# Interface changes in an antibody Fv against a molybdopterin synthase sulfur carrier subunit

A helical glutamate is the only acidic residue at the site studied here, on the molybdopterin synthase sulfur carrier subunit from Bacteroidota. Around it lie isoleucines, a phenylalanine-glycine loop and a proline-rich stretch near the C-terminus. Binding was never measured, and all structures and outcomes below are computational predictions.

Target sequence: MKLTIALFGITREIVGSPQLELTVPAGQSVQELLAELHQSFPALGQLRSLAVAVNNEYAQPGTQLQERDEIALIPPVSGG

Starting Fv: VH: EVQLVESGGGLVQPGGSLRLSCAASGLTFSDYTMRWVRQAPGKGLEWVSLIISDSFTRYADSVKGRFIISRHNSKNILYLQMNSLRAEDTAVYFCARSDIGNILDVWGQGTAVTVSA VL: DIQLTQSPSFLSASVGDRVTITCRASQGIDKFLAWYQQKPGRAPKLLIYAASNLQSGVPSRFSGSGSGTVFTLTISSLQPEDFATYYCQQAWSPPITFGQGTKLEIK

Co-folded model of the target and the binder:
């Protein structure tokens, strides 16, 4: 399954691109995606908090991903 | 209260070196990305450098190879080692806490660096 | 790098006035724009993040709007403490960049 991940904020600094393409197992969860990203880009694991959005909504760790999903690493905004 | 206090600025000749320090308090310092931003006299703001960790730093092209950002997490101190200084490096240097969205939510008062023959 | 151009560069206004400052980006930056206030001899202070979100502790007379390439900062009723220089900053694409500033002075 091929995923395209939009990058924002400090994640663009870390990855060096506005987006990232990954091939992952079918049915991969958000939590599993983050684990792979942290392995490839250790600085992502050093961030205080990092949110994943799927189809313009913040996703839970267990959310399963589909190839057509619009996926983003959206940093949390200050003042929550 | 989170506070950032810079020190180490002064007058230096072209080609000289200075080390700036930024003392941080009121936060878990190691949790935060830190940045240096400078402001030349009568001019706007220019990003200089960032540090996430000892293994992840970035620099503006104008200072790359001359400036070294570092941090001592147990002392809550951010550093900027400035080498091979040029007249165009003359500015007030601010340290700032960067949030994950690249917003600078806490700033120090700044320390002035003058590079003059 | 993304260039930000502020207008006006200089503005003279009276206490109680409504003021609008514009920031234009050289390319689309979605809503990833911040506004800062800087008084002479002082550090900048964050006012607005993500184009329209008011930072904690900032008076409600400050507001932000816009997306894409054009953004505005509005002060609904100027107070004496609001006379300062205002900067926009994009958070979309590294390196982060700032507008040239808008100096707001007492008329």
């Amino acid at each position: 399954m091929k995923l395209t991940i939009a990058l924002f904020g400090i994640t663009r600094e870390i990855v060096g691109s506005p987006q990232l393409e990954l091939t992952v197992p079918a049915g991969q969860s958000v939590q599993e995606l983050l684990a792979e990203l942290h392995q490839s880009f250790p600085a992502l694991g050093q961030l205080r908090s990092l949110a994943v959005a799927v189809n313009n909504e913040y996703a839970q760790p267990g959310t399963q991903l589909q190839e057509r999903d619009e996926i983003a690493l959206i940093p949390p905004v200050s003042g929550g | 209260e989170v506070q950032l206090v810079e020190s180490g600025g002064g007058l230096v000749q072209p080609g000289g070196s200075l080390r700036l320090s930024c003392a941080a308090s009121g936060l878990t310092f190691s949790d935060y990305t830190m940045r240096w931003v400078r402001q030349a006299p009568g001019k706007g703001l220019e990003w200089v450098s960032l540090i996430i960790s000892d293994s992840f730093t970035r620099y503006a092209d104008s200072v790359k190879g001359r400036f070294i950002i570092s941090r001592h997490n147990s002392k809550n101190i951010l550093y900027l080692q400035m080498n091979s200084l040029r007249a165009e490096d003359t500015a007030v240097y601010f340290c700032a806490r960067s949030d994950i969205g690249n917003i600078l939510d806490v700033w120090g008062q700044g320390t002035a660096v003058t590079v003059s023959a | 790098d993304i260039q930000l151009t502020q207008s006006p560069s200089f503005l003279s206004a009276s206490v109680g006035d409504r003021v609008t400052i514009t920031c234009r980006a050289s390319q689309g930056i979605d809503k990833f724009l911040a506004w800062y206030q800087q008084k002479p001899g002082r550090a900048p202070k964050l006012l607005i993040y993500a184009a329209s979100n008011l930072q904690s502790g900032v008076p409600s007379r400050f507001s932000g709007s816009g997306s894409g390439t054009v953004f505005t900062l509005t002060i609904s009723s100027l107070q004496p403490e609001d006379f300062a220089t205002y900067y926009c900053q994009q958070a979309w694409s590294p390196p982060i960049t700032f507008g040239q500033g808008t100096k707001l002075e007492i008329k």

Antibody residues carry the prefix H: (heavy chain) or L: (light chain), and target residues have none. Numbering is sequential along each chain. Each mutant was made from, and compared with, the best design so far.

## 1. H:L50F

H:L50F, in CDR-H2, was predicted to impair binding. The leucine had packed against E13, whereas the larger phenylalanine also reached I10, and H:N102 gained a hydrogen bond to E13. These added contacts did not explain the decline, and the starting design was retained.

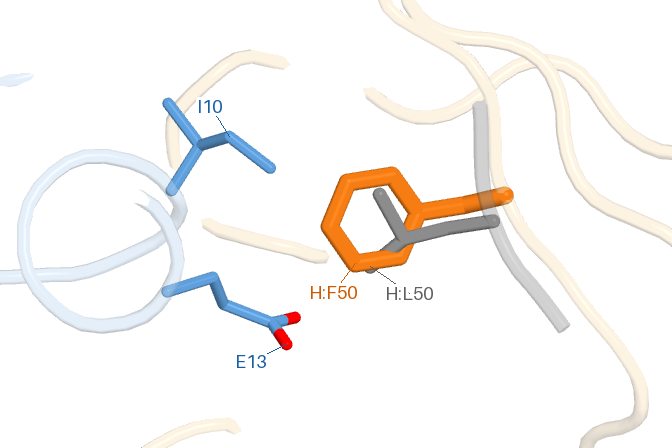
H:L50F beside I10 and E13, with the old side chain in gray, the new one in orange and target residues in blue. Here and below, any dashes link polar atoms that lie close in one sampled model; a bond that most other predictions lack is treated as absent in the text.

## 2. H:L50F/H:I100G

H:L50F/H:I100G was predicted to improve binding and became the best design so far. H:F50 again touched I10 and E13. In CDR-H3, H:I100 had lain against I10, L47, L50, P75 and P76 of the target. Glycine gave up that packing, kept the backbone hydrogen bond to I10 and added one to P76. H:D99 now met V77 and the S78 backbone, and H:D105 hydrogen-bonded to S78.

Because H:L50F alone had been unfavorable, the gain pointed to the glycine, which probably let the loop settle closer to the target's main chain.

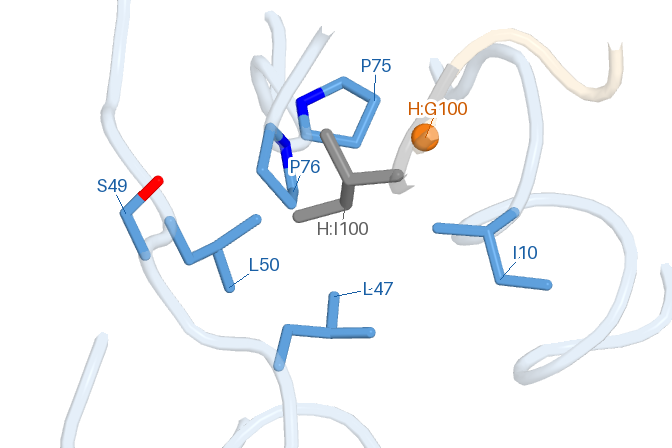
H:I100G with target residues I10, L47, L50, P75 and P76.

## 3. H:I52F/H:R97Y

Predicted affinity was far lower for H:I52F/H:R97Y, and the model could not place the antibody reliably. H:I52, in CDR-H2, had rested on I10 and I14, while H:R97, at the base of CDR-H3, had no stable target contact. A ring may have crowded the isoleucine patch, or losing the arginine may have disturbed the loop, but the two effects could not be separated.

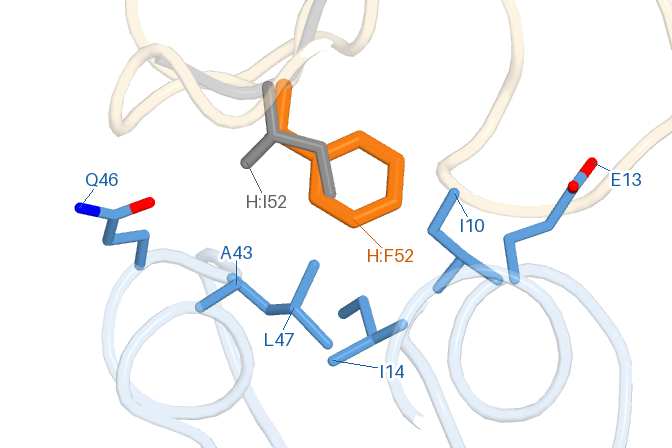
H:I52F, overlaid on the earlier pose, near I10, I14 and L47.

## 4. H:Y32V

The CDR-H1 change H:Y32V was predicted to weaken binding sharply. Tyrosine had only grazed R48 in this design, and valine made no lasting contact. H:D31 also lost its packing on R48, and H:S53 its hydrogen bond to Q46, suggesting that the ring supported neighboring residues in a way that a short, branched side chain could not.

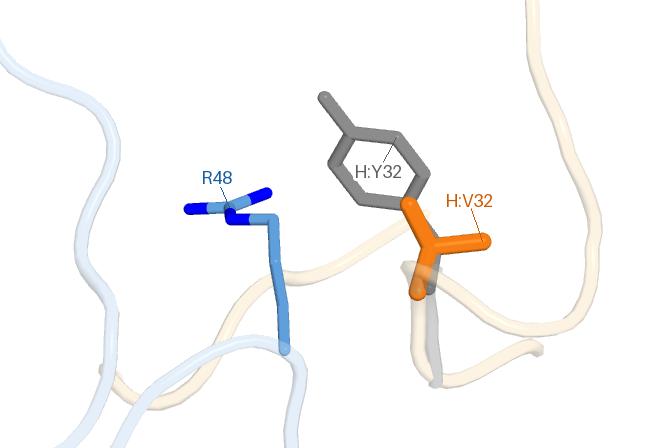
H:Y32V next to R48.

## 5. H:G100A

H:G100A was predicted to be highly damaging. The added methyl group packed against P75 and P76, and the backbone bond to I10 survived, but the one to P76 disappeared. So did the contacts of H:D99 with V77 and the S78 backbone, and of H:D105 with S78. This resembled the pattern with isoleucine, implying that even a small side chain held CDR-H3 away from the C-terminal stretch.

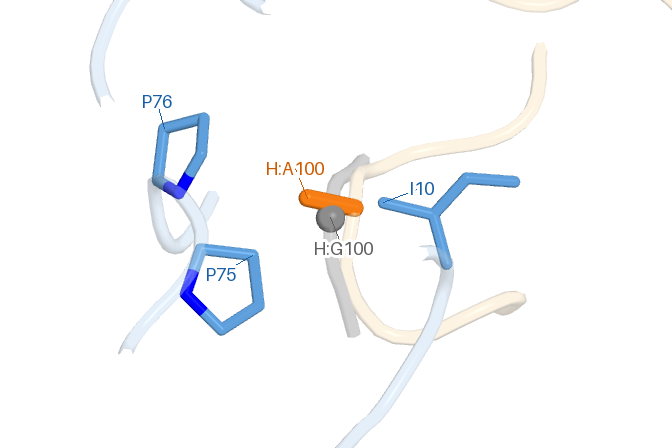
H:G100A among I10, P75 and P76.

## 6. H:G101Y

With H:G101Y, predicted affinity was higher, and the change was carried forward. This CDR-H3 glycine had only brushed G9, P76 and V77. Tyrosine packed against F8, P75 and V77, although H:N102 lost its hydrogen bond to the G9 backbone. The ring probably helped by covering nonpolar surface that glycine had left open.

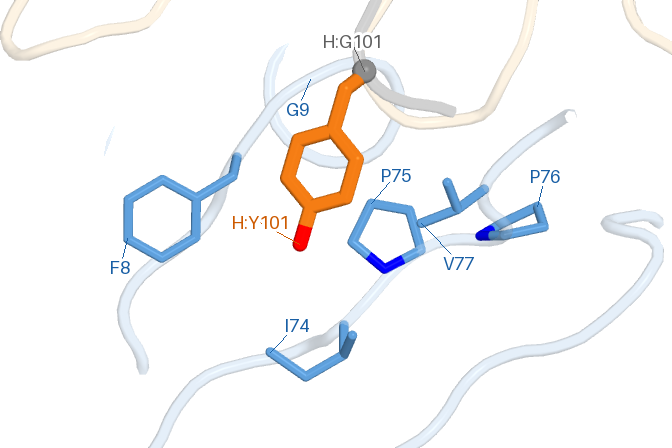
H:G101Y with F8, G9, P75, P76 and V77.

## 7. H:Y101D

The H:Y101D mutant was less likely to bind, by the model. Aspartate left F8 and P75, packed on V77 and S78, and hydrogen-bonded to the P76 backbone and to S78. Elsewhere, H:D99 gained a salt bridge with R48 and touched P76, and L:Y49 reached G79. The richer polar network apparently did not make up for the lost aromatic packing, perhaps because burying a charge is costly.

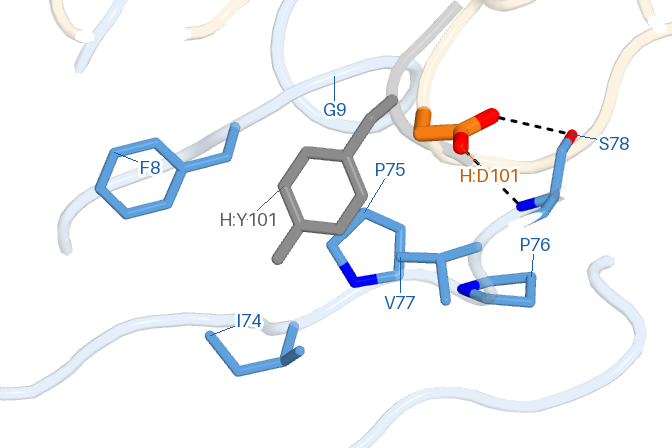
H:Y101D with F8, P75, P76, V77 and S78.

## 8. H:Y32F/H:R35Y

H:Y32F/H:R35Y, both in CDR-H1, was predicted to impair binding severely. In the best design so far, H:Y32 packed against R48 and hydrogen-bonded to it; phenylalanine, lacking the hydroxyl, scarcely reached it. Tyrosine at H:35 gave up the salt bridge to E13 and found no steady replacement, and H:N102 lost a hydrogen bond to the I10 backbone. Leaving E13 without its counter-charge was a plausible cause, though neither change was tested alone.

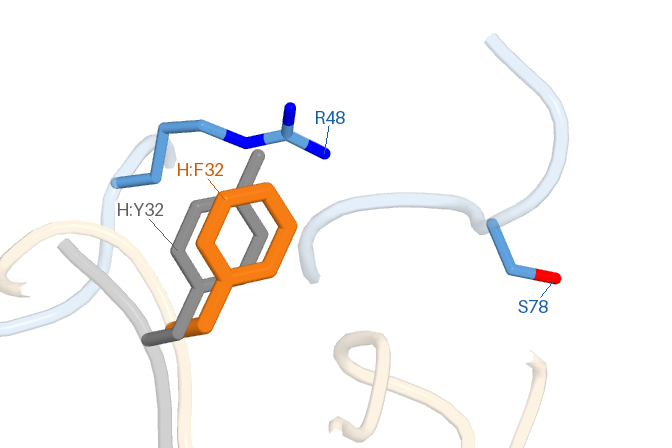
H:Y32F with R48 and S78.

## 9. H:I52W/H:G100V

By the model, H:I52W/H:G100V was much less likely to bind, and no trustworthy pose emerged. H:I52 had contacted I10, I14 and L47, while H:G100 had bonded to the backbones of I10 and P76. Valine would be expected to obstruct that close approach, as alanine seemed to, but the bulky tryptophan could also have been responsible.

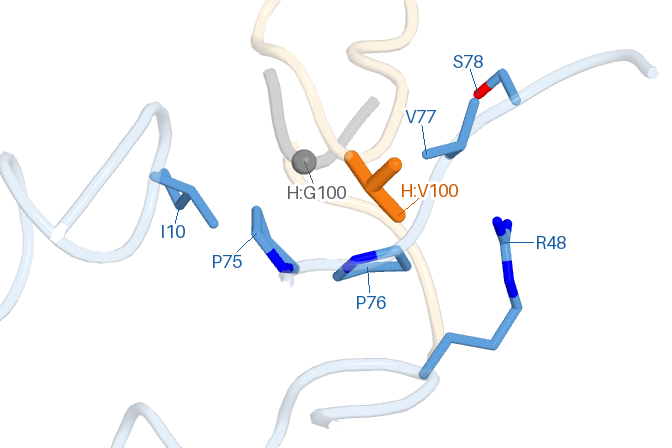
H:G100V, superposed on the earlier pose, near I10, P75 and P76.

## 10. H:I52Q

H:I52Q lowered predicted affinity greatly. This change alone left the model without a dependable pose, so new contacts could not be assigned. Glutamine would bring a polar amide to the hydrophobic patch of I10, I14 and L47. Together with the aromatic mutants, which each carried another change, this suggested a need for a compact aliphatic side chain.

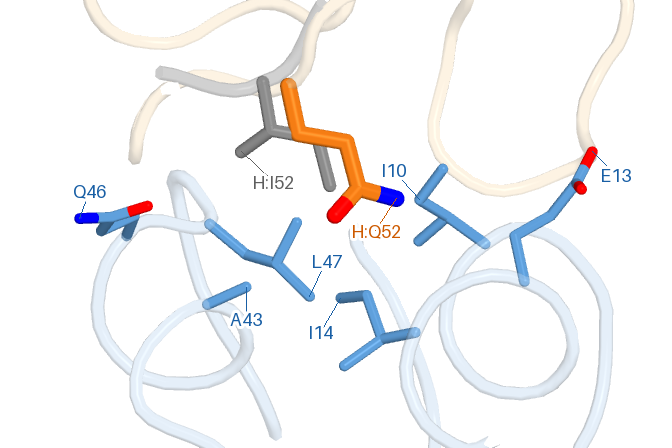
H:I52Q, laid over the earlier pose, near I10, I14 and L47.

## 11. H:F50A/L:A91S

H:F50A/L:A91S was predicted to weaken binding. Alanine lost the phenylalanine's packing on I10 and E13, while serine in CDR-L3 remained at the fringe of G9, like the residue it replaced. H:I52 and H:F56 picked up E13, and H:S53 packed on Q46, but H:Y32 lost its packing on R48 and H:N102 its bond to I10. A gap at H:50 was the likelier cause, although the serine could not be excluded.

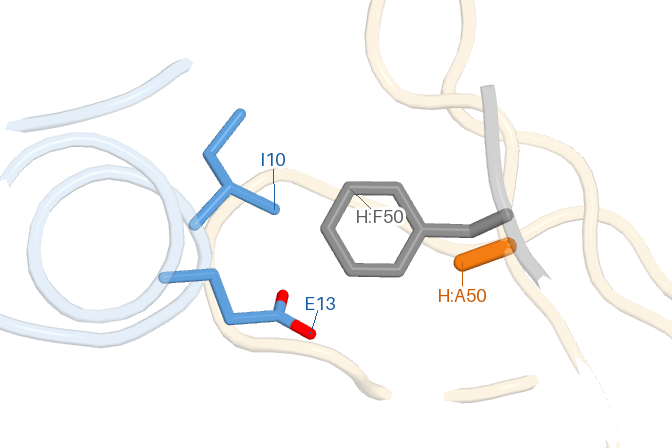
H:F50A facing I10 and E13.

## 12. H:Y32N/H:D99E

Predicted affinity fell with H:Y32N/H:D99E. Asparagine lost both the hydrogen bond and the packing that tyrosine had made with R48. In CDR-H3, glutamate reproduced the aspartate's contacts with V77 and S78, and H:N102 regained its bond to the G9 backbone. The pattern suggested the missing tyrosine as the cause, consistent with H:Y32V, but a cost from the longer acid remained possible.

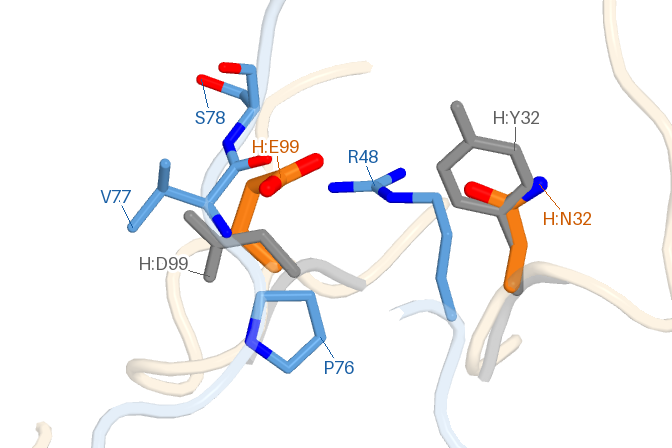
H:Y32N/H:D99E with R48, P76, V77 and S78.

## 13. H:N102L

H:N102L, in CDR-H3, was predicted to be advantageous and was adopted. Asparagine had packed on G9 and hydrogen-bonded to the I10 backbone. Leucine traded that bond for packing across G9, I10 and E13, while H:F50 lost its contact with I10 and H:Y32 its packing on R48. A nonpolar group seemed to suit the start of this helix better than an amide did.

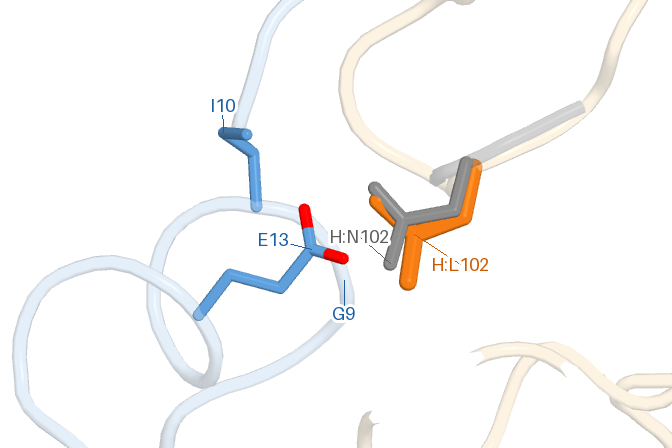
H:N102L against G9, I10 and E13.

## 14. H:L102I/L:A91P

H:L102I/L:A91P was predicted to be tolerated, with no clear gain or loss, and was not carried forward. Isoleucine covered G9, I10 and E13 as leucine had, and proline, like alanine, stayed marginal to G9. Hydrophobic character therefore appeared to matter more at H:102 than exact branching.

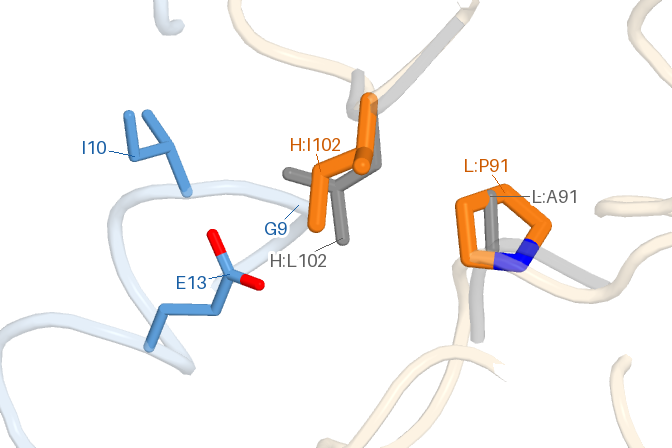
H:L102I/L:A91P near G9, I10 and E13.

## 15. H:L102N/H:D105I

The CDR-H3 pair H:L102N/H:D105I was predicted to impair binding. Asparagine restored the bond to the I10 backbone but lost leucine's packing on I10 and E13, and H:F50 touched I10 again. Isoleucine at H:105 replaced a hydrogen bond to S78 with simple packing. Reversing a favorable change could have accounted for the decline, so the contribution of H:D105I remained unresolved.

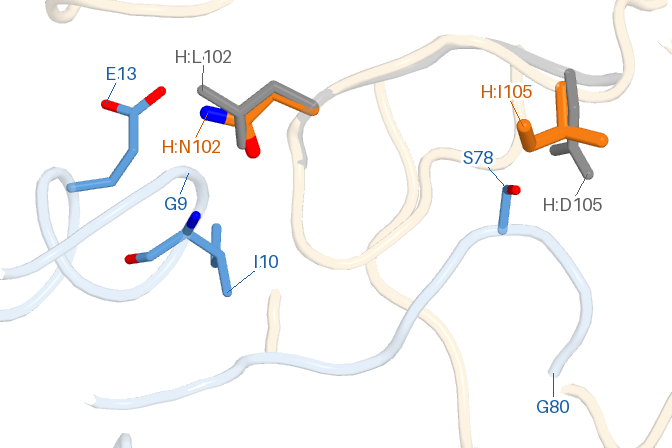
H:L102N/H:D105I with G9, I10, E13 and S78.

## 16. H:F50L

H:F50L left predicted affinity essentially unchanged, and phenylalanine was retained. The ring had packed against E13, which leucine only skimmed. With H:L102 covering I10 and E13, the ring may have been dispensable, in keeping with its lack of benefit when introduced alone.

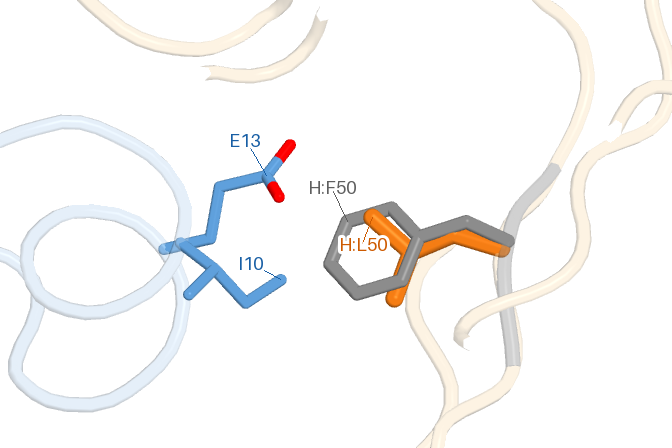
H:F50L alongside I10 and E13.

## Final design and preferences of the target

The best design overall was mutant 13, carrying H:L50F/H:I100G/H:G101Y/H:N102L. Its predicted affinity was far higher than that of the starting Fv, and its interface was modelled with confidence.

Final Fv: VH: EVQLVESGGGLVQPGGSLRLSCAASGLTFSDYTMRWVRQAPGKGLEWVSFIISDSFTRYADSVKGRFIISRHNSKNILYLQMNSLRAEDTAVYFCARSDGYLILDVWGQGTAVTVSA VL: DIQLTQSPSFLSASVGDRVTITCRASQGIDKFLAWYQQKPGRAPKLLIYAASNLQSGVPSRFSGSGSGTVFTLTISSLQPEDFATYYCQQAWSPPITFGQGTKLEIK

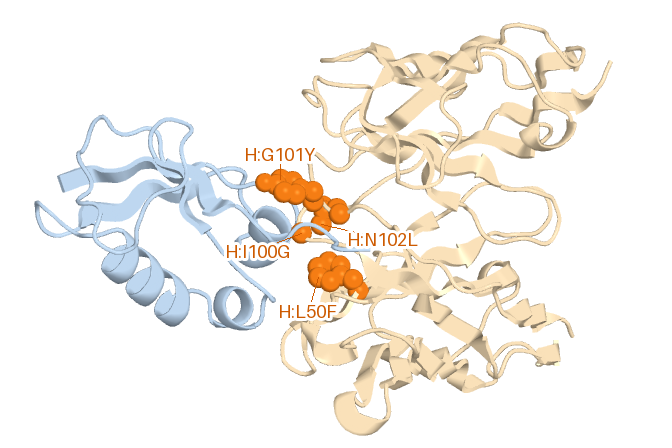
The final complex, with the target in pale blue, the Fv in pale orange and side chains that differ from the start as orange spheres.

The predictions favored an interface centered on CDR-H3: glycine at H:100 for backbone bonding to I10 and P76, tyrosine at H:101 over F8, P75 and V77, and leucine or isoleucine at H:102 against G9, I10 and E13. Around this core they favored isoleucine at H:52 on I10 and I14, tyrosine at H:32 near R48, and either phenylalanine or leucine at H:50.

H:R35 paired with E13, and H:D99 and H:D105 hydrogen-bonded to S78, though none was changed in isolation. L:F32, L:W92 and L:P94 together covered F8, R12 and E13 and were never varied.

The predictions disfavored a side chain at H:100, aspartate at H:101, glutamine at H:52 and valine at H:32. On the weaker evidence of paired changes, they also argued against aromatics at H:52, alanine at H:50, asparagine at H:32 and loss of the H:R35 charge.